# Minibinder variants against a YbaB/EbfC protein

The target was a YbaB/EbfC DNA-binding family protein from Pseudonocardiaceae.

Target sequence: MASGYNRHMAEPRWDGLLSGDPGQAERGIDDWVEGMRNRADRLKALRDQMEQIRVTETSVNGAVVVTVDSTGSPVDVRFTDRAASVRPDDLGRLFMSTLNAARARIAGEVRAATESQVGDDLPDTRRMVVDAYRDRFGDTPPPAPRARRHVDDDFGDDSYLR

Starting minibinder: MSEEERQYERIIRRLRRLARYLERIIRGLIPPPFVPDLRRMLPRARRALPRYSRAYRRYRRRRRR

Computed backbone of the complex, before any changes:
Amino acid sequence: MASGYNRHMAEPRWDGLLSGDPGQAERGIDDWVEGMRNRADRLKALRDQMEQIRVTETSVNGAVVVTVDSTGSPVDVRFTDRAASVRPDDLGRLFMSTLNAARARIAGEVRAATESQVGDDLPDTRRMVVDAYRDRFGDTPPPAPRARRHVDDDFGDDSYLR
Amino acid sequence: MSEEERQYERIIRRLRRLARYLERIIRGLIPPPFVPDLRRMLPRARRALPRYSRAYRRYRRRRRR
Repeated sequence: MASGYNRHMAEPRWDGLLSGDPGQAERGIDDWVEGMRNRADRLKALRDQMEQIRVTETSVNGAVVVTVDSTGSPVDVRFTDRAASVRPDDLGRLFMSTLNAARARIAGEVRAATESQVGDDLPDTRRMVVDAYRDRFGDTPPPAPRARRHVDDDFGDDSYLR
Repeated sequence: MSEEERQYERIIRRLRRLARYLERIIRGLIPPPFVPDLRRMLPRARRALPRYSRAYRRYRRRRRR
């Protein structure tokens, strides 16, 4: 089955455009304009979907619940009653492991949103968005730097897209 | 006004509207990952207007003899 209207309709061949049927020339321009508009609309929709991404993870013992947005920034952190029986050092580790688990899911959510909005007619957006989020969040986060002299540096992965 | 002139005006308006729409979306889209396709699309939309105008003037000259 032929797909519906191909939104990658070729740019009109401007040279010689009106040497043939003027009505066909106008239809070709209209189709191209609509294709360009449709692509732009889908990029807006992807942006809107990505702004709505929230990933929530709960630590294995239930003590820590972390929610991140598509930038990897925590937008909510909750400690449950189970946190009262956790040593402070262990609670910090649970927070970091829960945050990292949440961040590891971001690339999958972005890929799903991208696949819902972006097809072959927006190949640079598909590639750049999927690759950027995989590179940022799809790899195992590095361990926190342990070098003694870096304690007052920007320790976390706080270089972020926004 | 002739039908050819009305067609010309319709098409010019559509091309201008497309370029303005793309400009608005580029200004509203952050972060940068969306920009490469739009940066490719906007110049094509902008150049479409003078390209169509040249094609129309060529066509009109041939019609006049």

All structures and binding changes below were predicted by computation, not observed in experiments.

## Variant 1

The mutation was R to P at position 51, in the binder's second helix. R51 had formed a salt bridge with target E11 and rested against target W14. The variant was predicted to bind far worse than the starting design, which remained the running best. P51 kept neither contact and only grazed target L18. Proline lacks both a charge and a backbone NH, so it probably weakened the helix as well as removing the salt bridge.

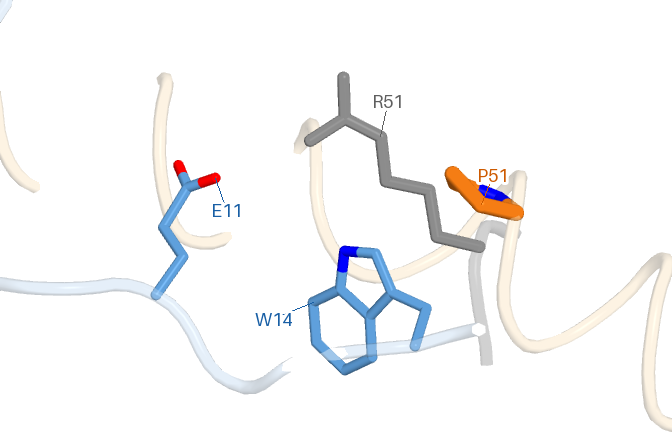
R to P at position 51 near target E11 and W14, with the old side chain gray, the new one orange and target residues blue. In every panel, a dashed line is a polar contact in that particular model; the discussion ignores those that don't recur across predictions.

## Variant 2

Two mutations came together: L to E at position 18 in the first helix, and I to V at position 30 in the loop. Binder L18 had lain against target V33 and M36, while I30 brushed target R47. The pair was expected to reduce affinity sharply and was dropped. The model could not place this binder reliably. A carboxylate on a hydrophobic patch was the likelier cause, though neither mutation was tested alone.

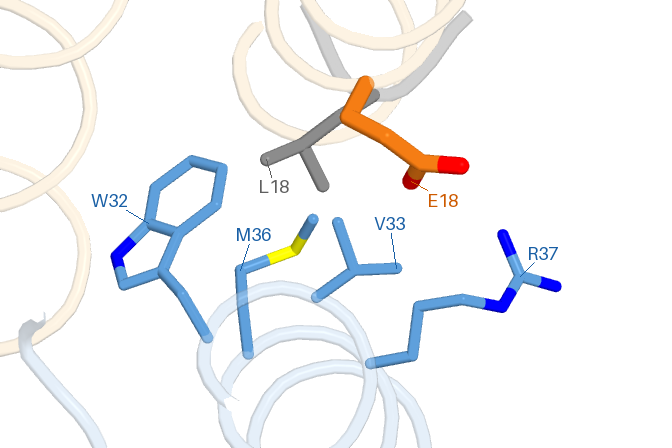
L to E at position 18, with target W32, V33, M36 and R37.

## Variant 3

The second helix received P to L at position 36 and A to T at position 48. P36 had touched target M128, and A48 had sat against target W14 and W32. By the model, this variant was much less likely to bind, and it was set aside. No dependable binding arrangement emerged. Branched threonine may have crowded the tryptophans, or losing proline may have altered the start of the helix.

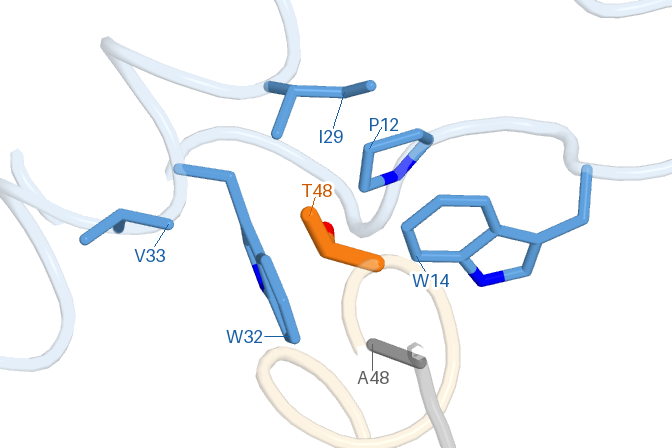
A to T at position 48, overlaid on the earlier design's pose, with target W14, I29 and W32.

## Variant 4

P to L at position 36, the residue touching target M128, was now paired with A to L at position 48, beside target W14 and W32. This variant ranked far lower than the running best and was discarded. Its placement was uncertain too. Both replacements for A48 were larger, which suggested limited room, but the shared mutation at position 36 could equally have explained both results.

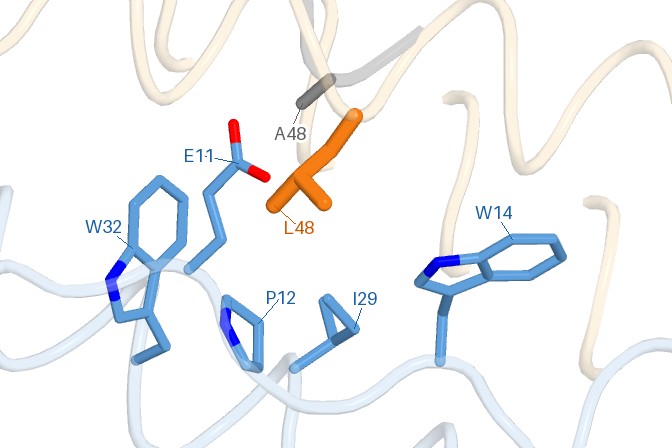
A to L at position 48, with target W14, I29 and W32.

## Variant 5

The single mutation was Y to W at position 52, where the second-helix tyrosine had contacted target W14, L17 and I29. A much weaker binder was expected, so tyrosine stayed. The model found no convincing complex. Tryptophan's larger ring system probably fitted this hydrophobic site poorly, despite also being aromatic.

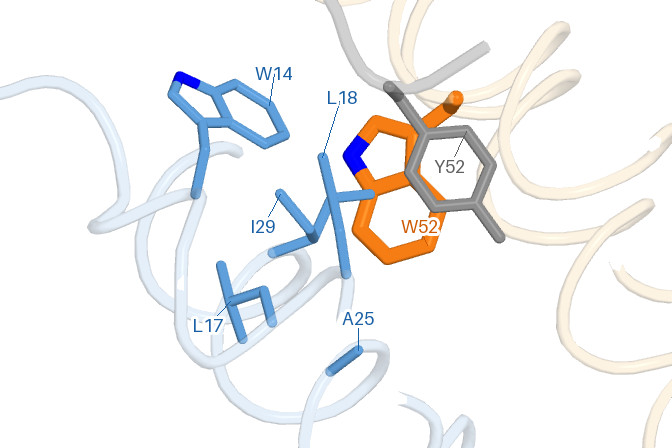
Y to W at position 52, with target W14, L17 and I29.

## Variant 6

In the binder's loop, the mutation was L to Y at position 29. The leucine had leaned on target R47. The variant was predicted to bind better and became the running best.

Y29 made a backbone hydrogen bond to target R47. Elsewhere, binder L18 added contacts with target W32 and R37, and binder P33 reached target M128. Tyrosine may have helped by settling the loop and neighboring helices against the target.

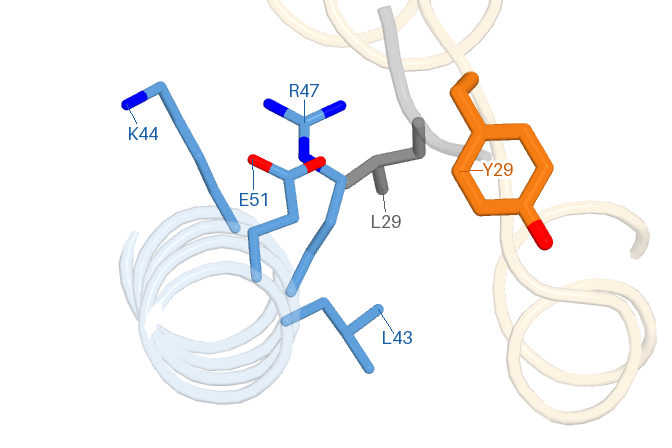
L to Y at position 29, with target K44, R47 and E51.

## Variant 7

This variant combined L to D at position 18 with A to Y at position 55. Binder L18 had been nestled among target W32, V33, M36 and R37, while A55, in the second helix, skimmed target W14, L17 and L18. The predicted binding was far worse, and the running best stood. No reliable pose was obtained. Burying aspartate was probably costly, and the bulky tyrosine may have added crowding.

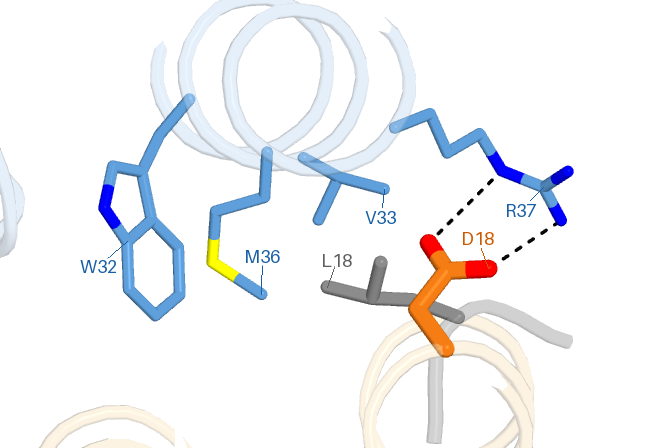
L to D at position 18, with target W32, V33, M36 and R37.

## Variant 8

The second helix carried R to E at position 44 and Y to W at position 52. R44 had formed a salt bridge with target E11, and Y52 had touched target W14, L17 and I29. Together they were expected to reduce affinity greatly, and neither was kept.

E44 lay against target W32, without the salt bridge. W52 contacted target L17, A25 and I29 but no longer W14. Charge reversal near target E11 probably hurt, although the tryptophan had already ranked far lower by itself.

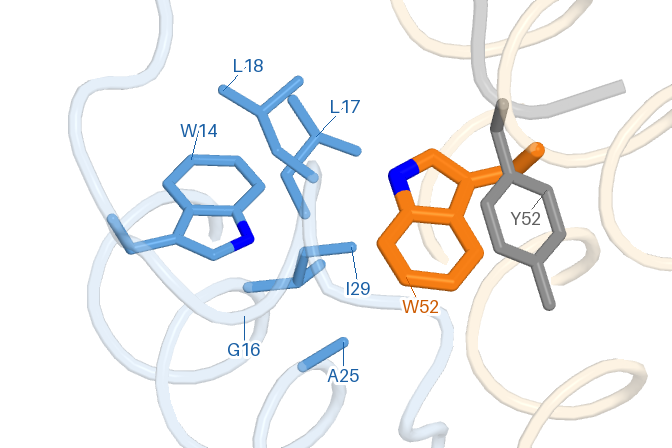
Y to W at position 52, with target W14, L17, A25 and I29.

## Variant 9

R to E at position 44 was combined with R to P at position 51. Both arginines had formed salt bridges with target E11, and R51 also touched target W14. The variant ranked far lower and was not carried forward.

E44 only brushed target W32 and M36, while P51 met target L18. Stripping positive charge from around target E11 was a plausible cause, but the proline alone had produced a large predicted loss, leaving the glutamate's share unknown.

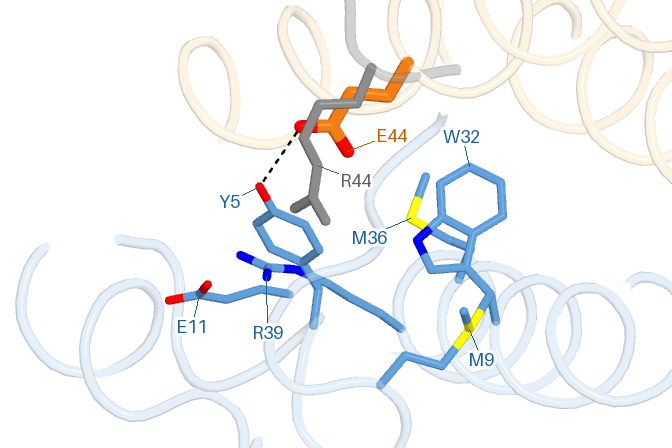
R to E at position 44, with target E11, W32, M36 and R39.

## Variant 10

The mutations were L to F at position 38 and Y to W at position 52. In the second helix, L38 had rested on target L43, and Y52 on target W14, L17 and I29. The model made binding much less likely, leaving the running best unchanged. It gave no trustworthy placement. The tryptophan could have accounted for this, so little was learned about phenylalanine at position 38.

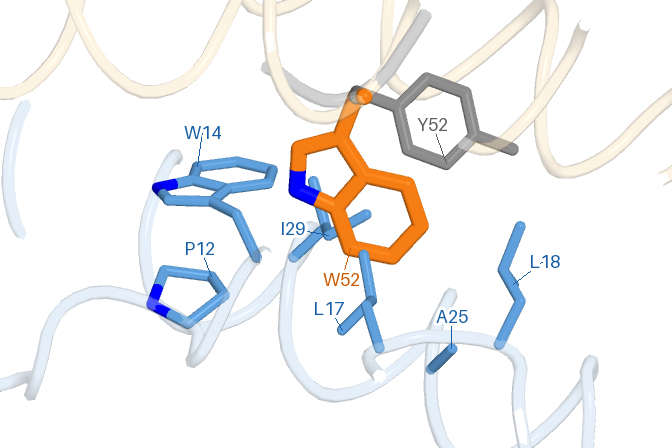
Y to W at position 52, overlaid on the earlier design's pose, with target W14, L17 and I29.

## Variant 11

L to V at position 18 was tested alone, at the residue contacting target W32, V33, M36 and R37. The variant was expected to be a far weaker binder, and leucine was retained. The complex could not be modelled with confidence. Valine is hydrophobic, but shorter and less suited to helices. Together with the acidic replacements, this suggested that the site needed leucine's reach and shape as well as its nonpolar character.

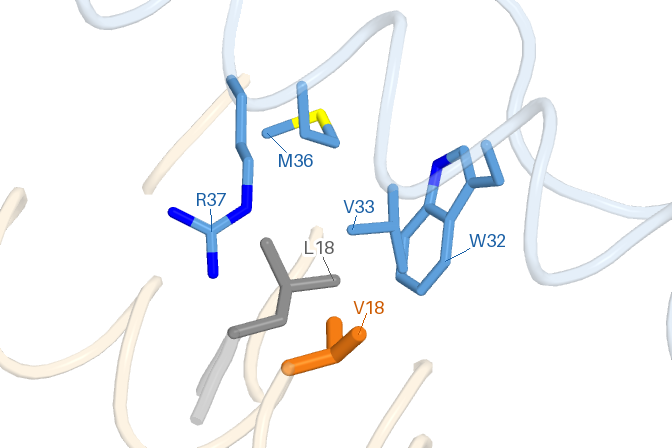
L to V at position 18, with target W32, V33, M36 and R37.

## Variant 12

The first helix received L to W at position 22, where leucine had made only glancing contact with target M36 and A40. The mutation was expected to reduce affinity severely and was dropped. No well-defined pose resulted. Light contact evidently did not guarantee spare room, and tryptophan may have collided with the target or disturbed the binder's own core.

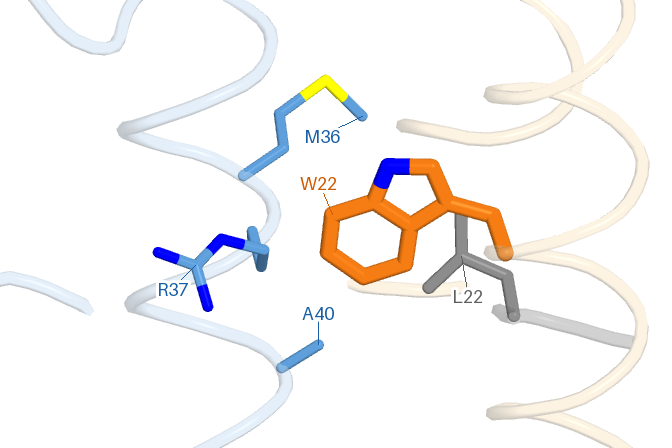
L to W at position 22, with target M36, R37 and A40.

## Variant 13

This variant paired R to K at position 10 with Y to F at position 59. R10, in the first helix, had formed a salt bridge with target E26, and Y59, in the second, had touched target L18. Predicted binding was about the same, so the running best was kept.

K10 preserved the salt bridge, and F59 contacted target L18 and P22. Binder Q7 lost its hydrogen bond to the target P22 backbone. Conserving the charge and the aromatic ring apparently preserved what mattered.

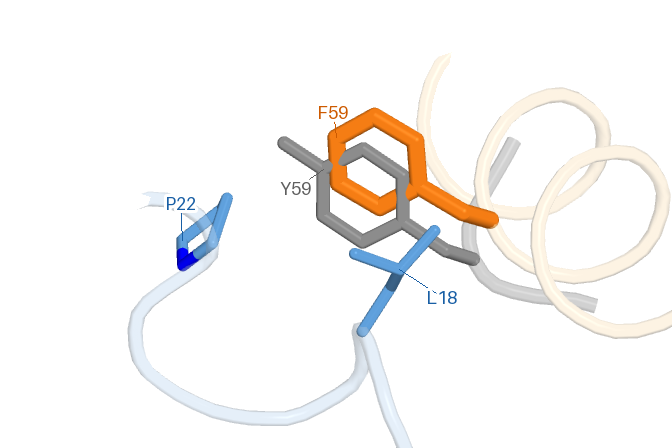
Y to F at position 59, with target L18 and P22.

## Variant 14

The mutations were Y to R at position 29 and R to Y at position 40. Y29 had made a backbone hydrogen bond to target R47, and R40, in the second helix, a salt bridge with target D124. The pair was expected to enhance affinity, and this variant became the running best.

Both old interactions disappeared. R29 only grazed target R47 and E51, and Y40 grazed target M9, while binder R58 gained a salt bridge with target D15. These contacts did not clearly explain the gain, and neither mutation could be credited separately.

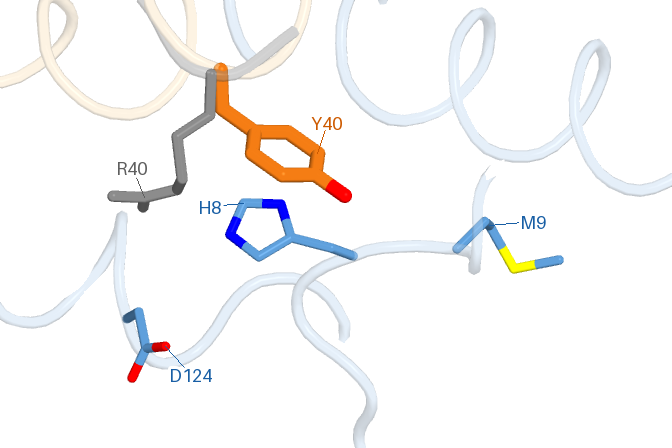
R to Y at position 40, with target H8, M9 and D124.

## Variant 15

Y to W at position 52 was applied to the new running best, whose tyrosine touched target W14, L17, L18 and I29. It was predicted to bind far worse and was discarded. The binder's placement was unresolved. The mutations at positions 29 and 40 had apparently not helped this site accommodate a larger ring.

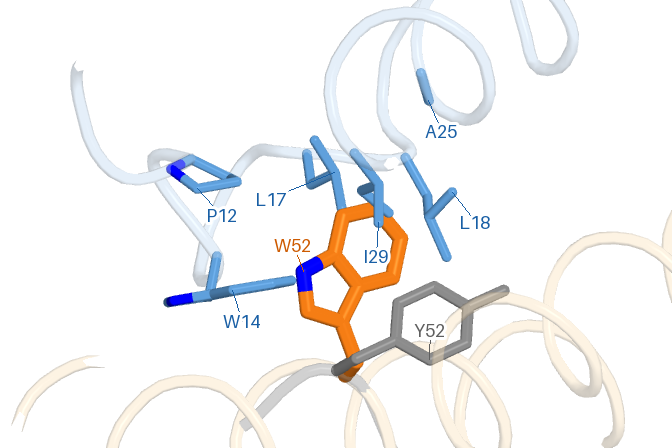
Y to W at position 52, overlaid on the earlier design's pose, with target W14, L17, L18 and I29.

## Variant 16

R to G at position 14 accompanied A to F at position 45. R14, in the first helix, had formed salt bridges with target E26 and D30, while A45, in the second, lightly touched target W32 and M36. This variant ranked far lower, and both mutations were dropped. The model settled on no reliable complex. Glycine removed a charge and may have loosened the helix, while phenylalanine may have crowded the interface. Either could have been responsible.

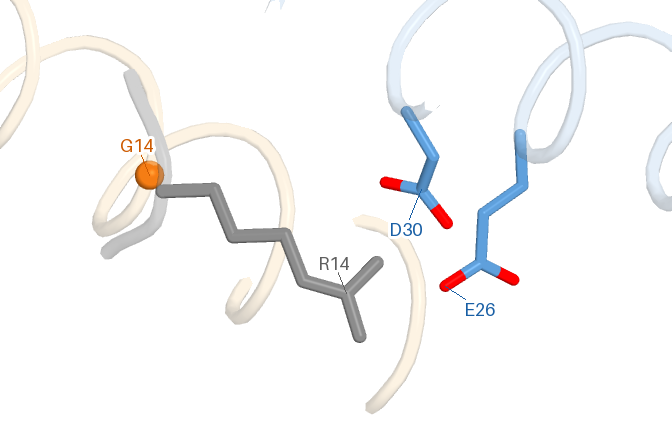
R to G at position 14, overlaid on the earlier design's pose, with target E26 and D30.

## Variant 17

The mutations were Q to R at position 7 and F to L at position 34. Q7, in the first helix, had hydrogen-bonded to target E26 and the target P22 backbone. F34, early in the second helix, had contacted target L43, L46, R47, M50 and V129. The model rated this variant more likely to bind, and it became the running best.

R7 formed a salt bridge with target E26, while L34 kept contact with target L46 and R47. Binder R10 gained a salt bridge with target D30, and binder R14 lost its bridge to E26 but reached target V33. Better charge pairing may have helped, though the leucine's contribution could not be separated.

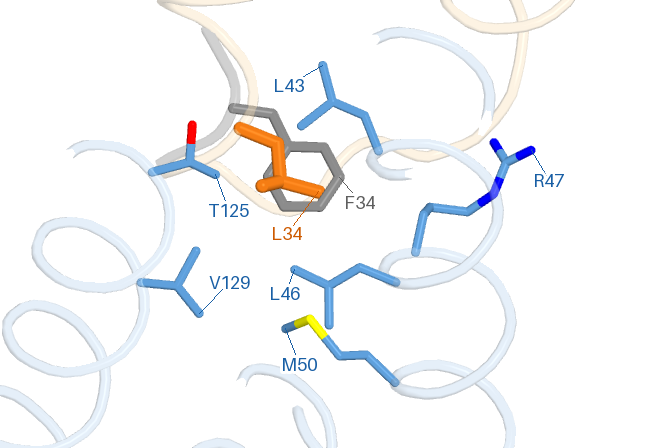
F to L at position 34, with target L43, L46, R47 and M50.

## Variant 18

L to A at position 15 was combined with L to F at position 34. L15, in the first helix, had brushed target I29, W32 and V33, and L34 had rested against target L46 and R47. A far weaker binder was expected, so the running best stood.

F34 recovered its broader contacts, but A15 made no consistent contact with the target. Binder R10 lost its salt bridge with target D30, and binder L18 lost touch with target W32. Since earlier designs had accommodated F34, a cavity left by alanine was the likelier cause, although this was not isolated.

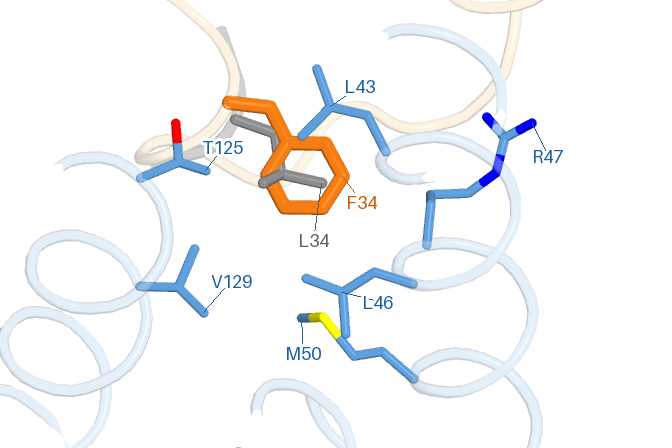
L to F at position 34, with target L43, L46, R47, M50 and V129.

## The final design

Variant 17 was the best overall and was predicted to bind far better than the start, with a confidently modelled interface. It carried Q to R at position 7, L to R at position 29, F to L at position 34 and R to Y at position 40.

Final sequence: MSEEERRYERIIRRLRRLARYLERIIRGRIPPPLVPDLRYMLPRARRALPRYSRAYRRYRRRRRR

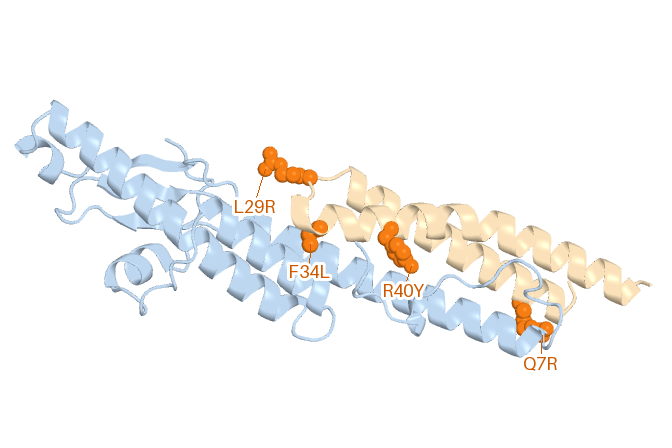
The final complex, with the target pale blue, the binder pale orange and side chains that differ from the start as orange spheres.

## What the predictions favored

The predictions favored closely fitting hydrophobic side chains along the binder's helices. The clearest preferences were leucine at position 18, against target W32, V33, M36 and R37, and tyrosine at position 52, against target W14, L17 and I29. Binder Y21, I25, L34, L38 and M41 covered the target helix from M36 to R47, while binder P33 and P36 met the target helix bearing M128 and V129. Keeping alanine at binder positions 45, 48 and 55 and leucine at 15 was also favored, though only by paired mutations.

Positive side chains suited the target's acidic patches. Binder R7, R10 and R14 paired with target E26 and D30, and binder R44, R47 and R51 lay by target E11 and W14. Lysine at position 10 and phenylalanine at 59 were tolerated together.

The predictions disfavored valine at binder position 18, tryptophan at 22 or 52, and proline at 51. With less certainty, because other mutations accompanied them, they also argued against acidic residues at 18 or 44, glycine at 14 and leucine at 36.